The target, a SnoaL-like protein from Actinomycetes: MNQPTHSVTDRALGAEIAYAIAAQDAEALRRVLSTPVTFRAVTPRRFWDAETAVGAVDIILGTWFGPDKQVTEMTSLATDSVGDVKKVSYRLSVELESGPSVIEQVIYYAETDGQITDLRLVCSGFRPS

The starting design, a minibinder of 63 residues: EDYIILKKDGVKVEIEGDRAFIYVNDKYVETIWGLTKEQAEMVLDLIVDFFKKLGVKLIKEEQ

Co-folded model of the target and the binder:
Amino acid sequence: MNQPTHSVTDRALGAEIAYAIAAQDAEALRRVLSTPVTFRAVTPRRFWDAETAVGAVDIILGTWFGPDKQVTEMTSLATDSVGDVKKVSYRLSVELESGPSVIEQVIYYAETDGQITDLRLVCSGFRPS
Amino acid sequence: EDYIILKKDGVKVEIEGDRAFIYVNDKYVETIWGLTKEQAEMVLDLIVDFFKKLGVKLIKEEQ
């Protein structure tokens, strides 16, 4: 009977949000974000903002990684801190209608009570692979 | 060749080839696939604003 589970370690919320995005899992993504949340992001040609978890999820999973795109793999993930500012960076393989691609994103964030309350995302844009 | 350096209030984005390098207070923070110059300007504003909001002291570079 005794099947030890791995002890739960302090996995950064950055890893949780990265896994939620890579899984295209709206519920997991909403759970990691507070409402209100300050969401600000820069993609190659556009600035994006939202003030709620639902709004942020709509941008991320409704537009960037929408139903016409399939994330197939997270090929890198790194978490770190810059002073008191936390960050996560990751690379995703994504199948677009135009063919296979890769994308990198970096999120700088702050958290309270187990949720991200403020984040700033820098996005490389999709690159053919 | 695309070599561009943009700075604001202790944050630097250096674009070299197909990579962008982000520094805060002269410390390397992140590498990301290439940003356009316009995108890098927005990234500087984004990061400076965020760090200031969180009370992180940004050290201006000398002129």
């Amino acid at each position: 009977m005794n099947q030890p589970t791995h002890s739960v370690t302090d996995r950064a919320l950055g890893a949780e949000i990265a896994y939620a995005i890579a899984a295209q899992d709206a519920e997991a993504l909403r759970r990691v974000l507070s409402t209100p949340v300050t969401f600000r992001a820069v993609t190659p040609r556009r600035f994006w903002d939202a003030e709620t978890a639902v709004g942020a999820v709509d941008i991320i999973l409704g537009t960037w990684f929408g139903p016409d795109k399939q994330v197939t793999e997270m090929t890198s993930l790194a978490t770190d801190s810059v002073g008191d500012v936390k960050k996560v960076s990751y690379r995703l393989s994504v199948e677009l209608e135009s063919g296979p691609s890769v994308i990198e994103q970096v999120i700088y964030y702050a958290e309270t009570d187990g949720q991200i309350t403020d984040l700033r995302l820098v996005c490389s844009g999709f690159r053919p692979s | 060749e695309d070599y561009i350096i943009l700075k604001k209030d202790g944050v630097k984005v250096e674009i070299e080839g197909d990579r962008a390098f982000i520094y805060v207070n002269d410390k390397y923070v992140e590498t990301i696939w290439g940003l356009t110059k316009e995108q890098a300007e927005m990234v500087l504003d984004l990061i400076v604003d965020f760090f200031k909001k969180l009370g992180v002291k940004l050290i201006k570079e000398e002129q």

The site lay mostly across the target's β-strands, where Val42, Val82, Val85, Val106, Tyr108 and Val122 offered hydrophobic surface among charged residues such as Arg40, Lys87, Glu104, Asp118 and Arg120. The binder met it mainly with its fourth strand and first helix. All structures and effects were computed rather than measured, with each effect judged by comparing predicted interfaces. Every candidate was made from the best design so far, called the baseline.

## Candidate 1

Mutating the binder's Val29 to Leu and Phe50 to Leu had a negative predicted effect. On the fourth strand, Leu29 kept the backbone hydrogen bond to target Lys87 and the contact with Val82, but lost valine's packing against Lys87 and Tyr108. In the helix, Leu50 reached the same target residues as phenylalanine, though perhaps less snugly than a flat ring. Either mutation could have been responsible, and neither was kept.

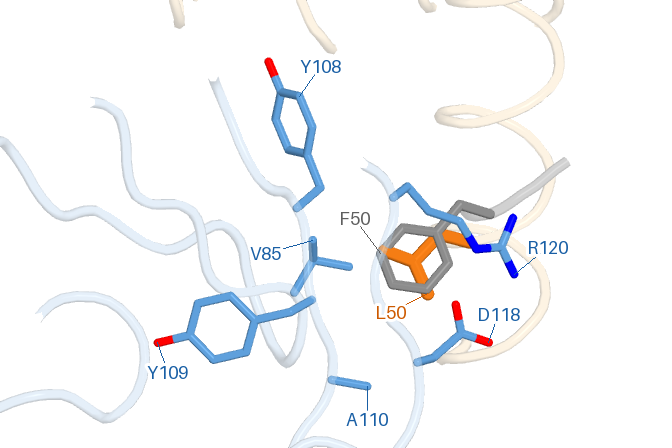
Phe50 to Leu near target Val85, Tyr108 and Arg120, with the old side chain gray, the new one orange and target residues blue. Throughout, dashed lines are the polar contacts of just the one model drawn; the text goes by what most predictions agree on, which may be fewer bonds.

## Candidate 2

With the helix mutations Met42 to Val, Phe51 to Met and Lys53 to Gly, the modelled interface deteriorated sharply. The shorter side chain at 42 hardly reached the target's Val42, Met51 exchanged target Val85 for Tyr108, and glycine gave up the salt bridge to Asp118. Glycine also tends to destabilize helices, which may have compounded these losses. The baseline stood.

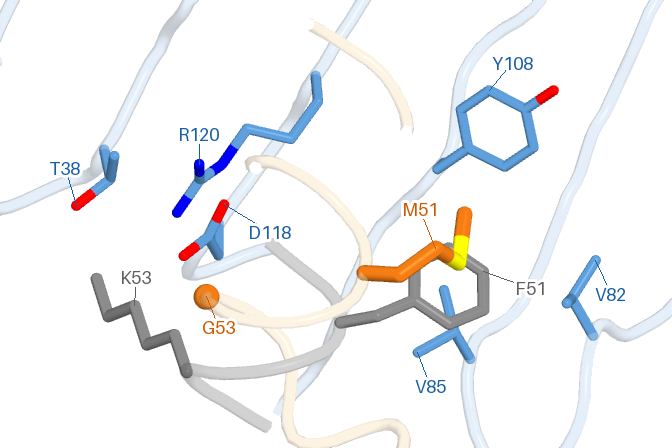
Phe51 to Met and Lys53 to Gly, with target Val82, Val85, Tyr108 and Asp118.

## Candidate 3

Asp49 to Glu and Val56 to Ile together outperformed the baseline in silico. Asp49, in the helix, had formed a salt bridge with target Arg120, whereas glutamate bridged to Arg40 as well. In a binder loop, Ile56 rested against target Val85, which valine had only grazed. Each mutation added a carbon without changing the chemistry, so extra reach was a plausible explanation. Both were carried forward.

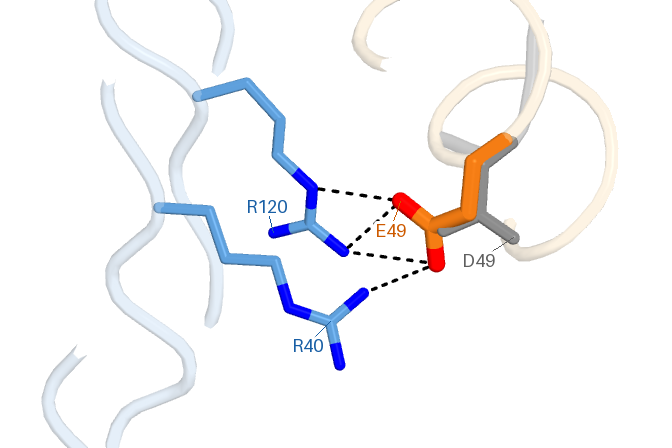
Asp49 to Glu beside target Arg40 and Arg120.

## Candidate 4

Trp33 to Met, on the fourth strand, made the design more likely to bind, by the model. Methionine retained the backbone hydrogen bond to target Glu104 and the packing with Val102, Glu104 and Arg127, while trading Arg91 for Ile103 and Ser124. A side chain smaller than tryptophan probably settled more easily into this patch. Met33 joined the baseline.

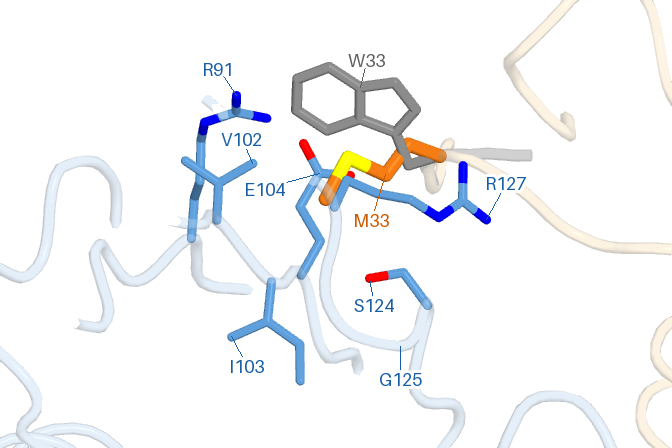
Trp33 to Met among target Arg91, Val102, Ile103, Glu104, Ser124 and Arg127.

## Candidate 5

Changing Thr31 to Ser left the modelled interface about as good as before. This strand residue only brushed target Glu104 as threonine, and Glu104 and Val106 as serine, so its methyl group apparently contributed little. The baseline kept threonine.

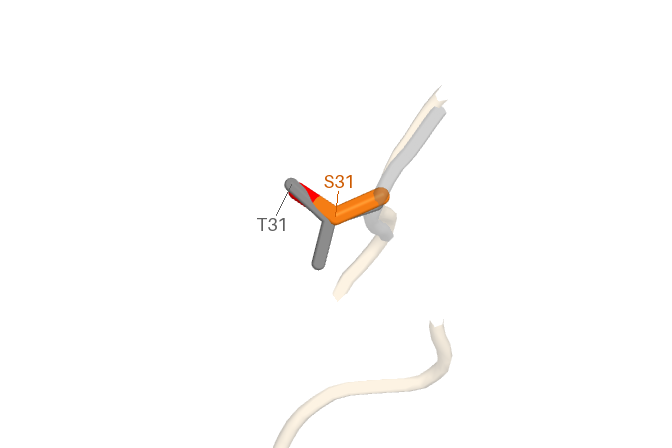
Thr31 to Ser, with no target residue near enough to be drawn.

## Candidate 6

The combination of Ile32 to Leu, Met33 to Phe and Gly34 to Lys underperformed in silico. Ile32 had spanned target Glu104 to Val106 and Val122 to Ser124, but leucine held only Val106. The backbone hydrogen bonds from binder position 33 to target Glu104, and from 34 to Arg127, both disappeared. Changing three neighbours at once may have displaced the end of the strand, and the set was dropped.

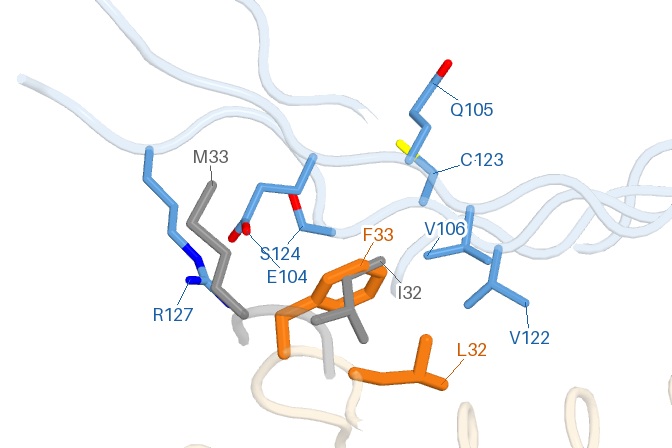
Ile32 to Leu and Met33 to Phe, with target Glu104, Val106, Val122 and Ser124.

## Candidate 7

For Ile32 to Pro, Ile47 to Arg and Phe50 to Ile, the predicted effect was strongly negative. The binder could not be placed reliably, so no new contacts could be read. Proline may have disrupted the fourth strand, while the helix mutations put a charge and removed a ring where both original residues had met target Tyr108. None was retained.

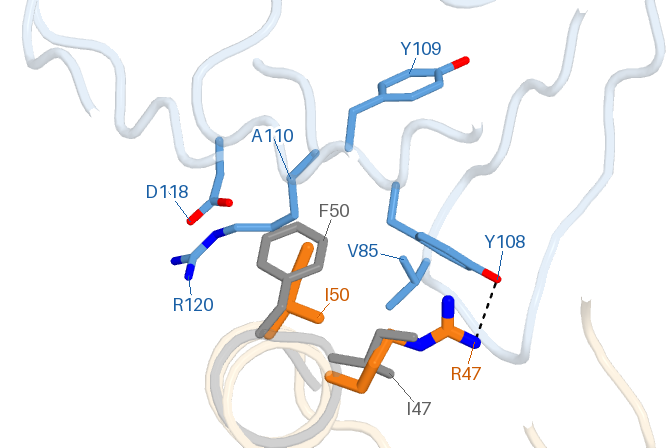
Ile47 to Arg and Phe50 to Ile, with target Val85, Tyr108 and Arg120.

## Candidate 8

Glu30 to Asp, Ile32 to Leu and Leu35 to Tyr gave a design less likely to bind, by the model. Asp30 preserved the salt bridge to target Lys87, and Tyr35 in the loop made fuller contact with Val122. However, Leu32 reached only Val106 and Val122, and the binder's Gln39 lost its packing against target Val42 and Thr43. These losses may have outweighed the gain, and the baseline was unchanged.

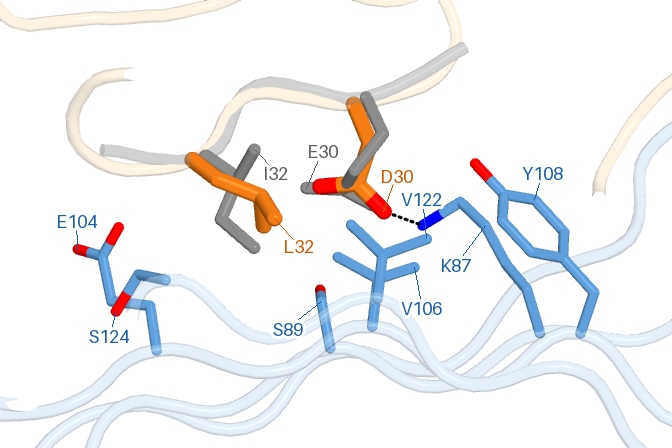
Glu30 to Asp and Ile32 to Leu near target Lys87, Val106 and Val122.

## Candidate 9

After Arg19 to Lys, Gly34 to Gln and Thr36 to Lys, the modelled interface deteriorated. Arg19, on the third strand, had formed a salt bridge with target Glu104, while lysine found no stable partner. In the loop, Gln34 still hydrogen-bonded to target Arg127, and Lys36 lost a marginal contact with Pro44. The missing salt bridge was a plausible cause, though it was not isolated. All three were discarded.

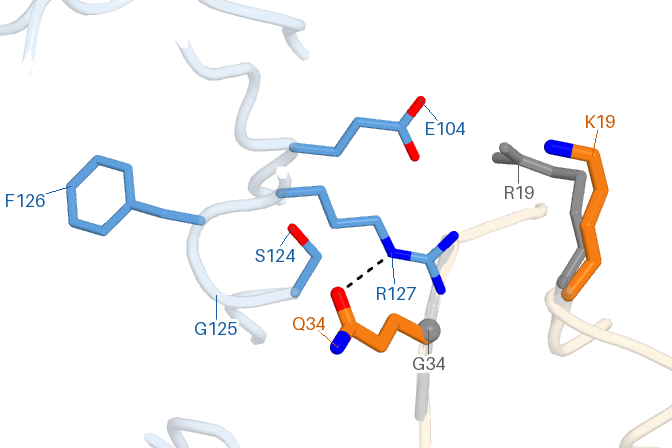
Arg19 to Lys and Gly34 to Gln, with target Glu104 and Arg127.

## Candidate 10

Gly34 to Lys, Ile47 to Leu and Leu54 to Gln had a positive predicted effect. Lys34 maintained the backbone hydrogen bond to target Arg127, and Leu47 still lay against Tyr108. Near the end of the helix, position 54 moved from target Ala110 to Val85, and the binder's Ile56 gained contact with target Val82. That region may have fitted better, but no single mutation could be credited. All three entered the baseline.

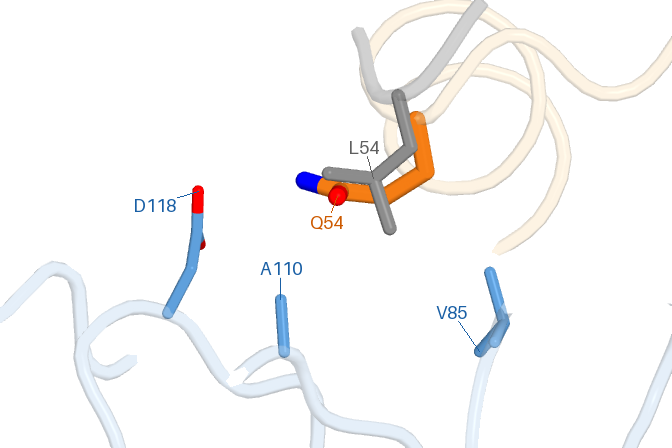
Leu54 to Gln beside target Val85, Ala110 and Asp118.

## Candidate 11

A design carrying Phe51 to Leu and Lys53 to Arg roughly matched the baseline in silico. Leu51 kept target Val85 but lost Val82 and Tyr108. Arg53 preserved the salt bridge to target Asp118 and added packing there, while the binder's Gln54 gained a hydrogen bond to the same aspartate. Gains and losses may have cancelled, and the pair was not adopted.

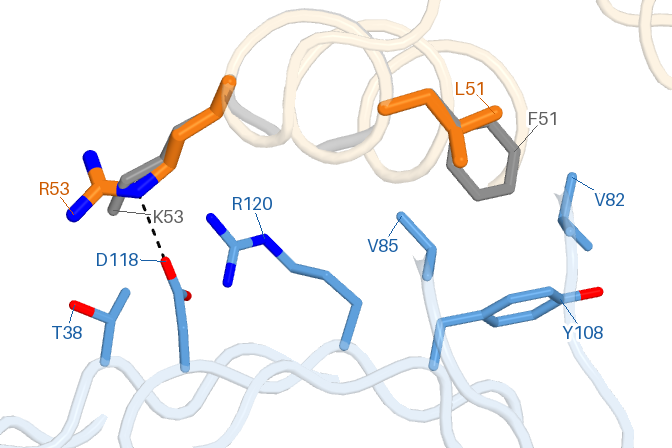
Phe51 to Leu and Lys53 to Arg, with target Val82, Val85, Tyr108 and Asp118.

## Candidate 12

Phe50 to Asp and Ile56 to Glu made binding far less likely, by the model. Asp50 formed a salt bridge with target Arg120, but gave up the ring's contacts with Val85, Tyr108 and Tyr109 and sat near the like charge of Asp118. Glu56 lost hold of target Val82 and Val85. A new ion pair apparently could not replace so much hydrophobic packing, and both mutations were rejected.

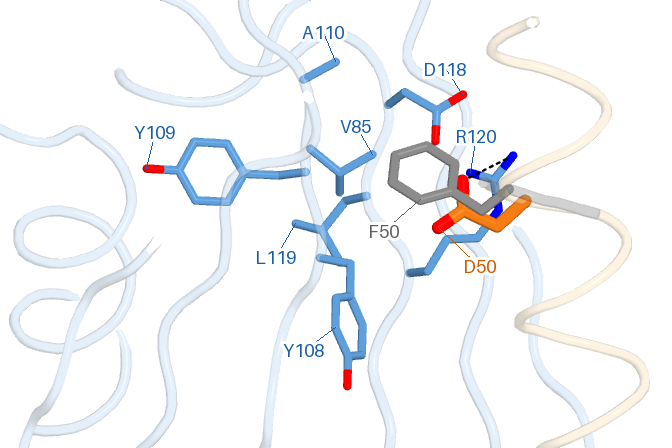
Phe50 to Asp among target Val85, Tyr108, Asp118 and Arg120.

## Candidate 13

The predicted effect of Glu30 to Asp with Met33 to Phe was about neutral. Asp30 still paired with target Lys87, and Phe33 reproduced methionine's contacts, including the backbone hydrogen bond to Glu104. The binder's Val29 lost its hydrogen bond to target Lys87 and its contact with Tyr108, at no evident net cost. Position 33 thus seemed to tolerate a ring, although the baseline stayed as it was.

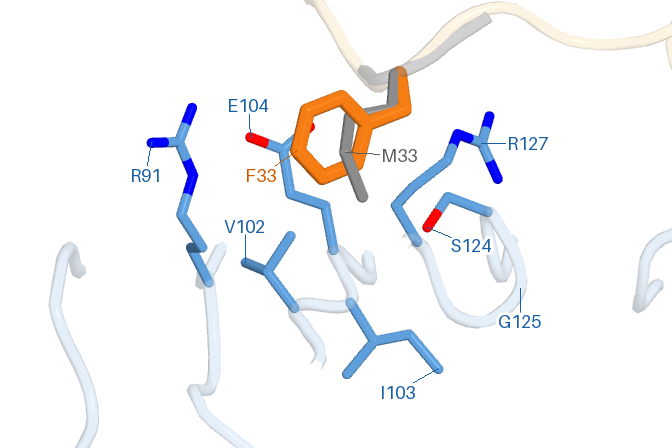
Met33 to Phe near target Val102, Ile103, Glu104 and Arg127.

## Candidate 14

Glu30 to Asp, Ile32 to Leu and Met33 to Phe together performed on a par with the baseline in silico. Asp30 and Phe33 behaved as in the previous candidate, while Leu32 kept target Val122 and Ser124 but lost Glu104 and Val106. Adding leucine made little difference here, which cautioned against blaming it alone for candidates 6 and 8. Nothing was carried forward.

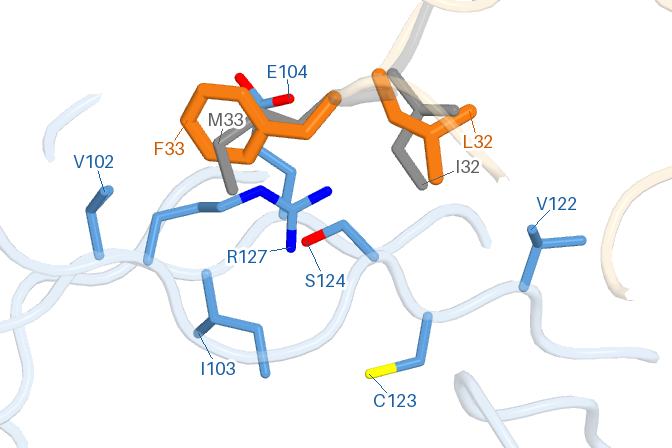
Ile32 to Leu and Met33 to Phe beside target Val102, Glu104, Val122 and Ser124.

## Candidate 15

With Leu35 to Arg and Glu38 to Val, the design underperformed in silico. Arg35 exchanged leucine's packing against target Val122 for a hydrogen bond to the backbone of Cys123, perhaps a poor trade beside a nonpolar surface. Helix position 38 had no lasting target contact in either form, so contacts could not explain any part it played. The baseline held.

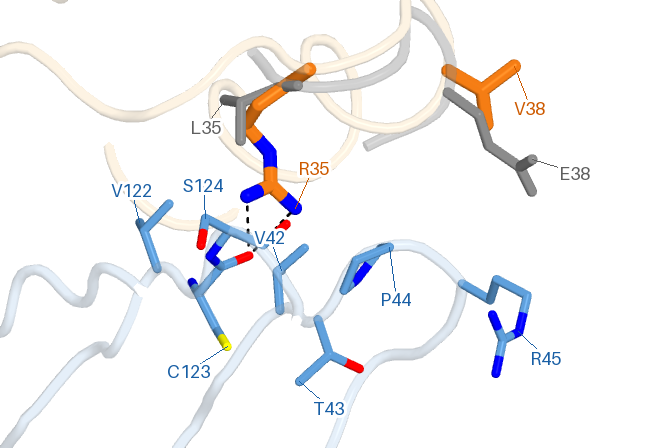
Leu35 to Arg and Glu38 to Val, with target Val42, Pro44, Val122 and Cys123.

## Candidate 16

Mutating Met33 to Glu and Leu35 to Met caused the modelled interface to deteriorate. Glu33 gained a salt bridge to target Arg127, but lost packing with Val102, Ile103 and Ser124 and brought its charge close to Glu104. Met35 only skimmed target Val122, and the binder's Lys34 lost its backbone hydrogen bond to Arg127. Repulsion and looser packing may both have contributed, and neither mutation was kept.

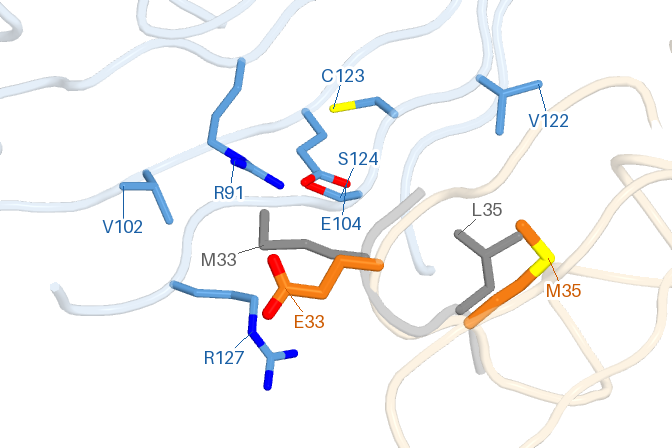
Met33 to Glu and Leu35 to Met near target Glu104, Val122 and Arg127.

## Candidate 17

Leu35 to Ser, Leu46 to Glu and Phe50 to Gln underperformed by a wide margin in silico. Ser35 no longer reached target Val122, and Glu46 lost Val42 while forming a salt bridge with Arg120. Gln50 hydrogen-bonded to target Asp118 and the backbone of Tyr108, but lost Val85 and Tyr109. As in candidate 12, polar bonds seemed a poor substitute for hydrophobic contact, and the set was discarded.

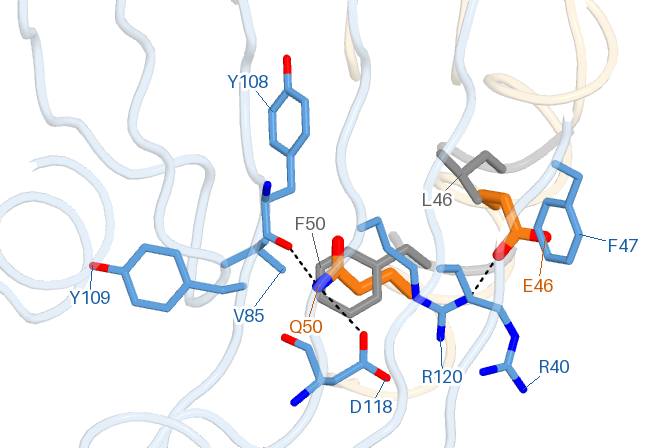
Leu46 to Glu and Phe50 to Gln, with target Arg40, Tyr108, Asp118 and Arg120.

## The resulting design

The best design overall was candidate 10: EDYIILKKDGVKVEIEGDRAFIYVNDKYVETIMKLTKEQAEMVLDLLVEFFKKQGIKLIKEEQ

It carried Trp33 to Met, Gly34 to Lys, Ile47 to Leu, Asp49 to Glu, Leu54 to Gln and Val56 to Ile. It far outperformed the starting design in silico, and its interface was predicted with confidence.

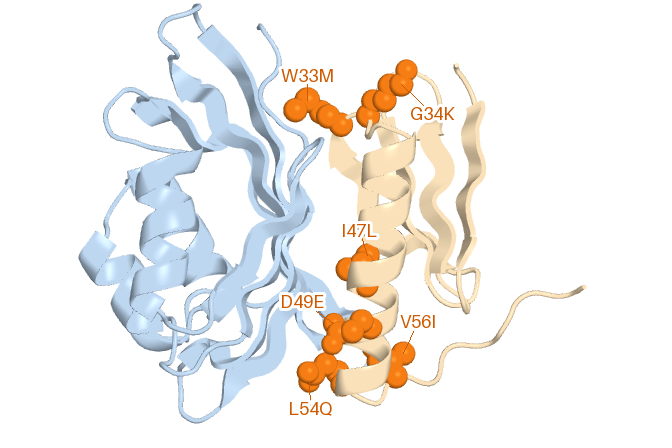
The final complex, with the target pale blue, the binder pale orange and side chains that differ from the start as orange spheres.

Along the binder's fourth strand and the following loop, the predictions favored backbone hydrogen bonds to target Lys87, Glu104 and Arg127, supported by hydrophobic side chains at 29, 32, 33 and 35. Methionine in place of tryptophan at 33 was the only gain traced to a single mutation, and phenylalanine could be tolerated there. The favored designs also paired an acid at binder position 30 with target Lys87, and binder Arg19 with target Glu104.

Along the helix and just beyond it, the predictions favored Phe50 against target Val85 and Tyr108, with nonpolar residues at binder positions 42, 46, 47, 51 and 56. Beside these, Glu49 reached target Arg40 and Arg120, and a basic residue at 53 met target Asp118. Every candidate that replaced the binder's Phe50 or Leu35 fared worse, although always with other mutations present. With the same caveat, the predictions argued against proline in the strand, glycine in the helix and, most consistently, trading hydrophobic contacts at 33, 35 or 50 for charged or polar ones.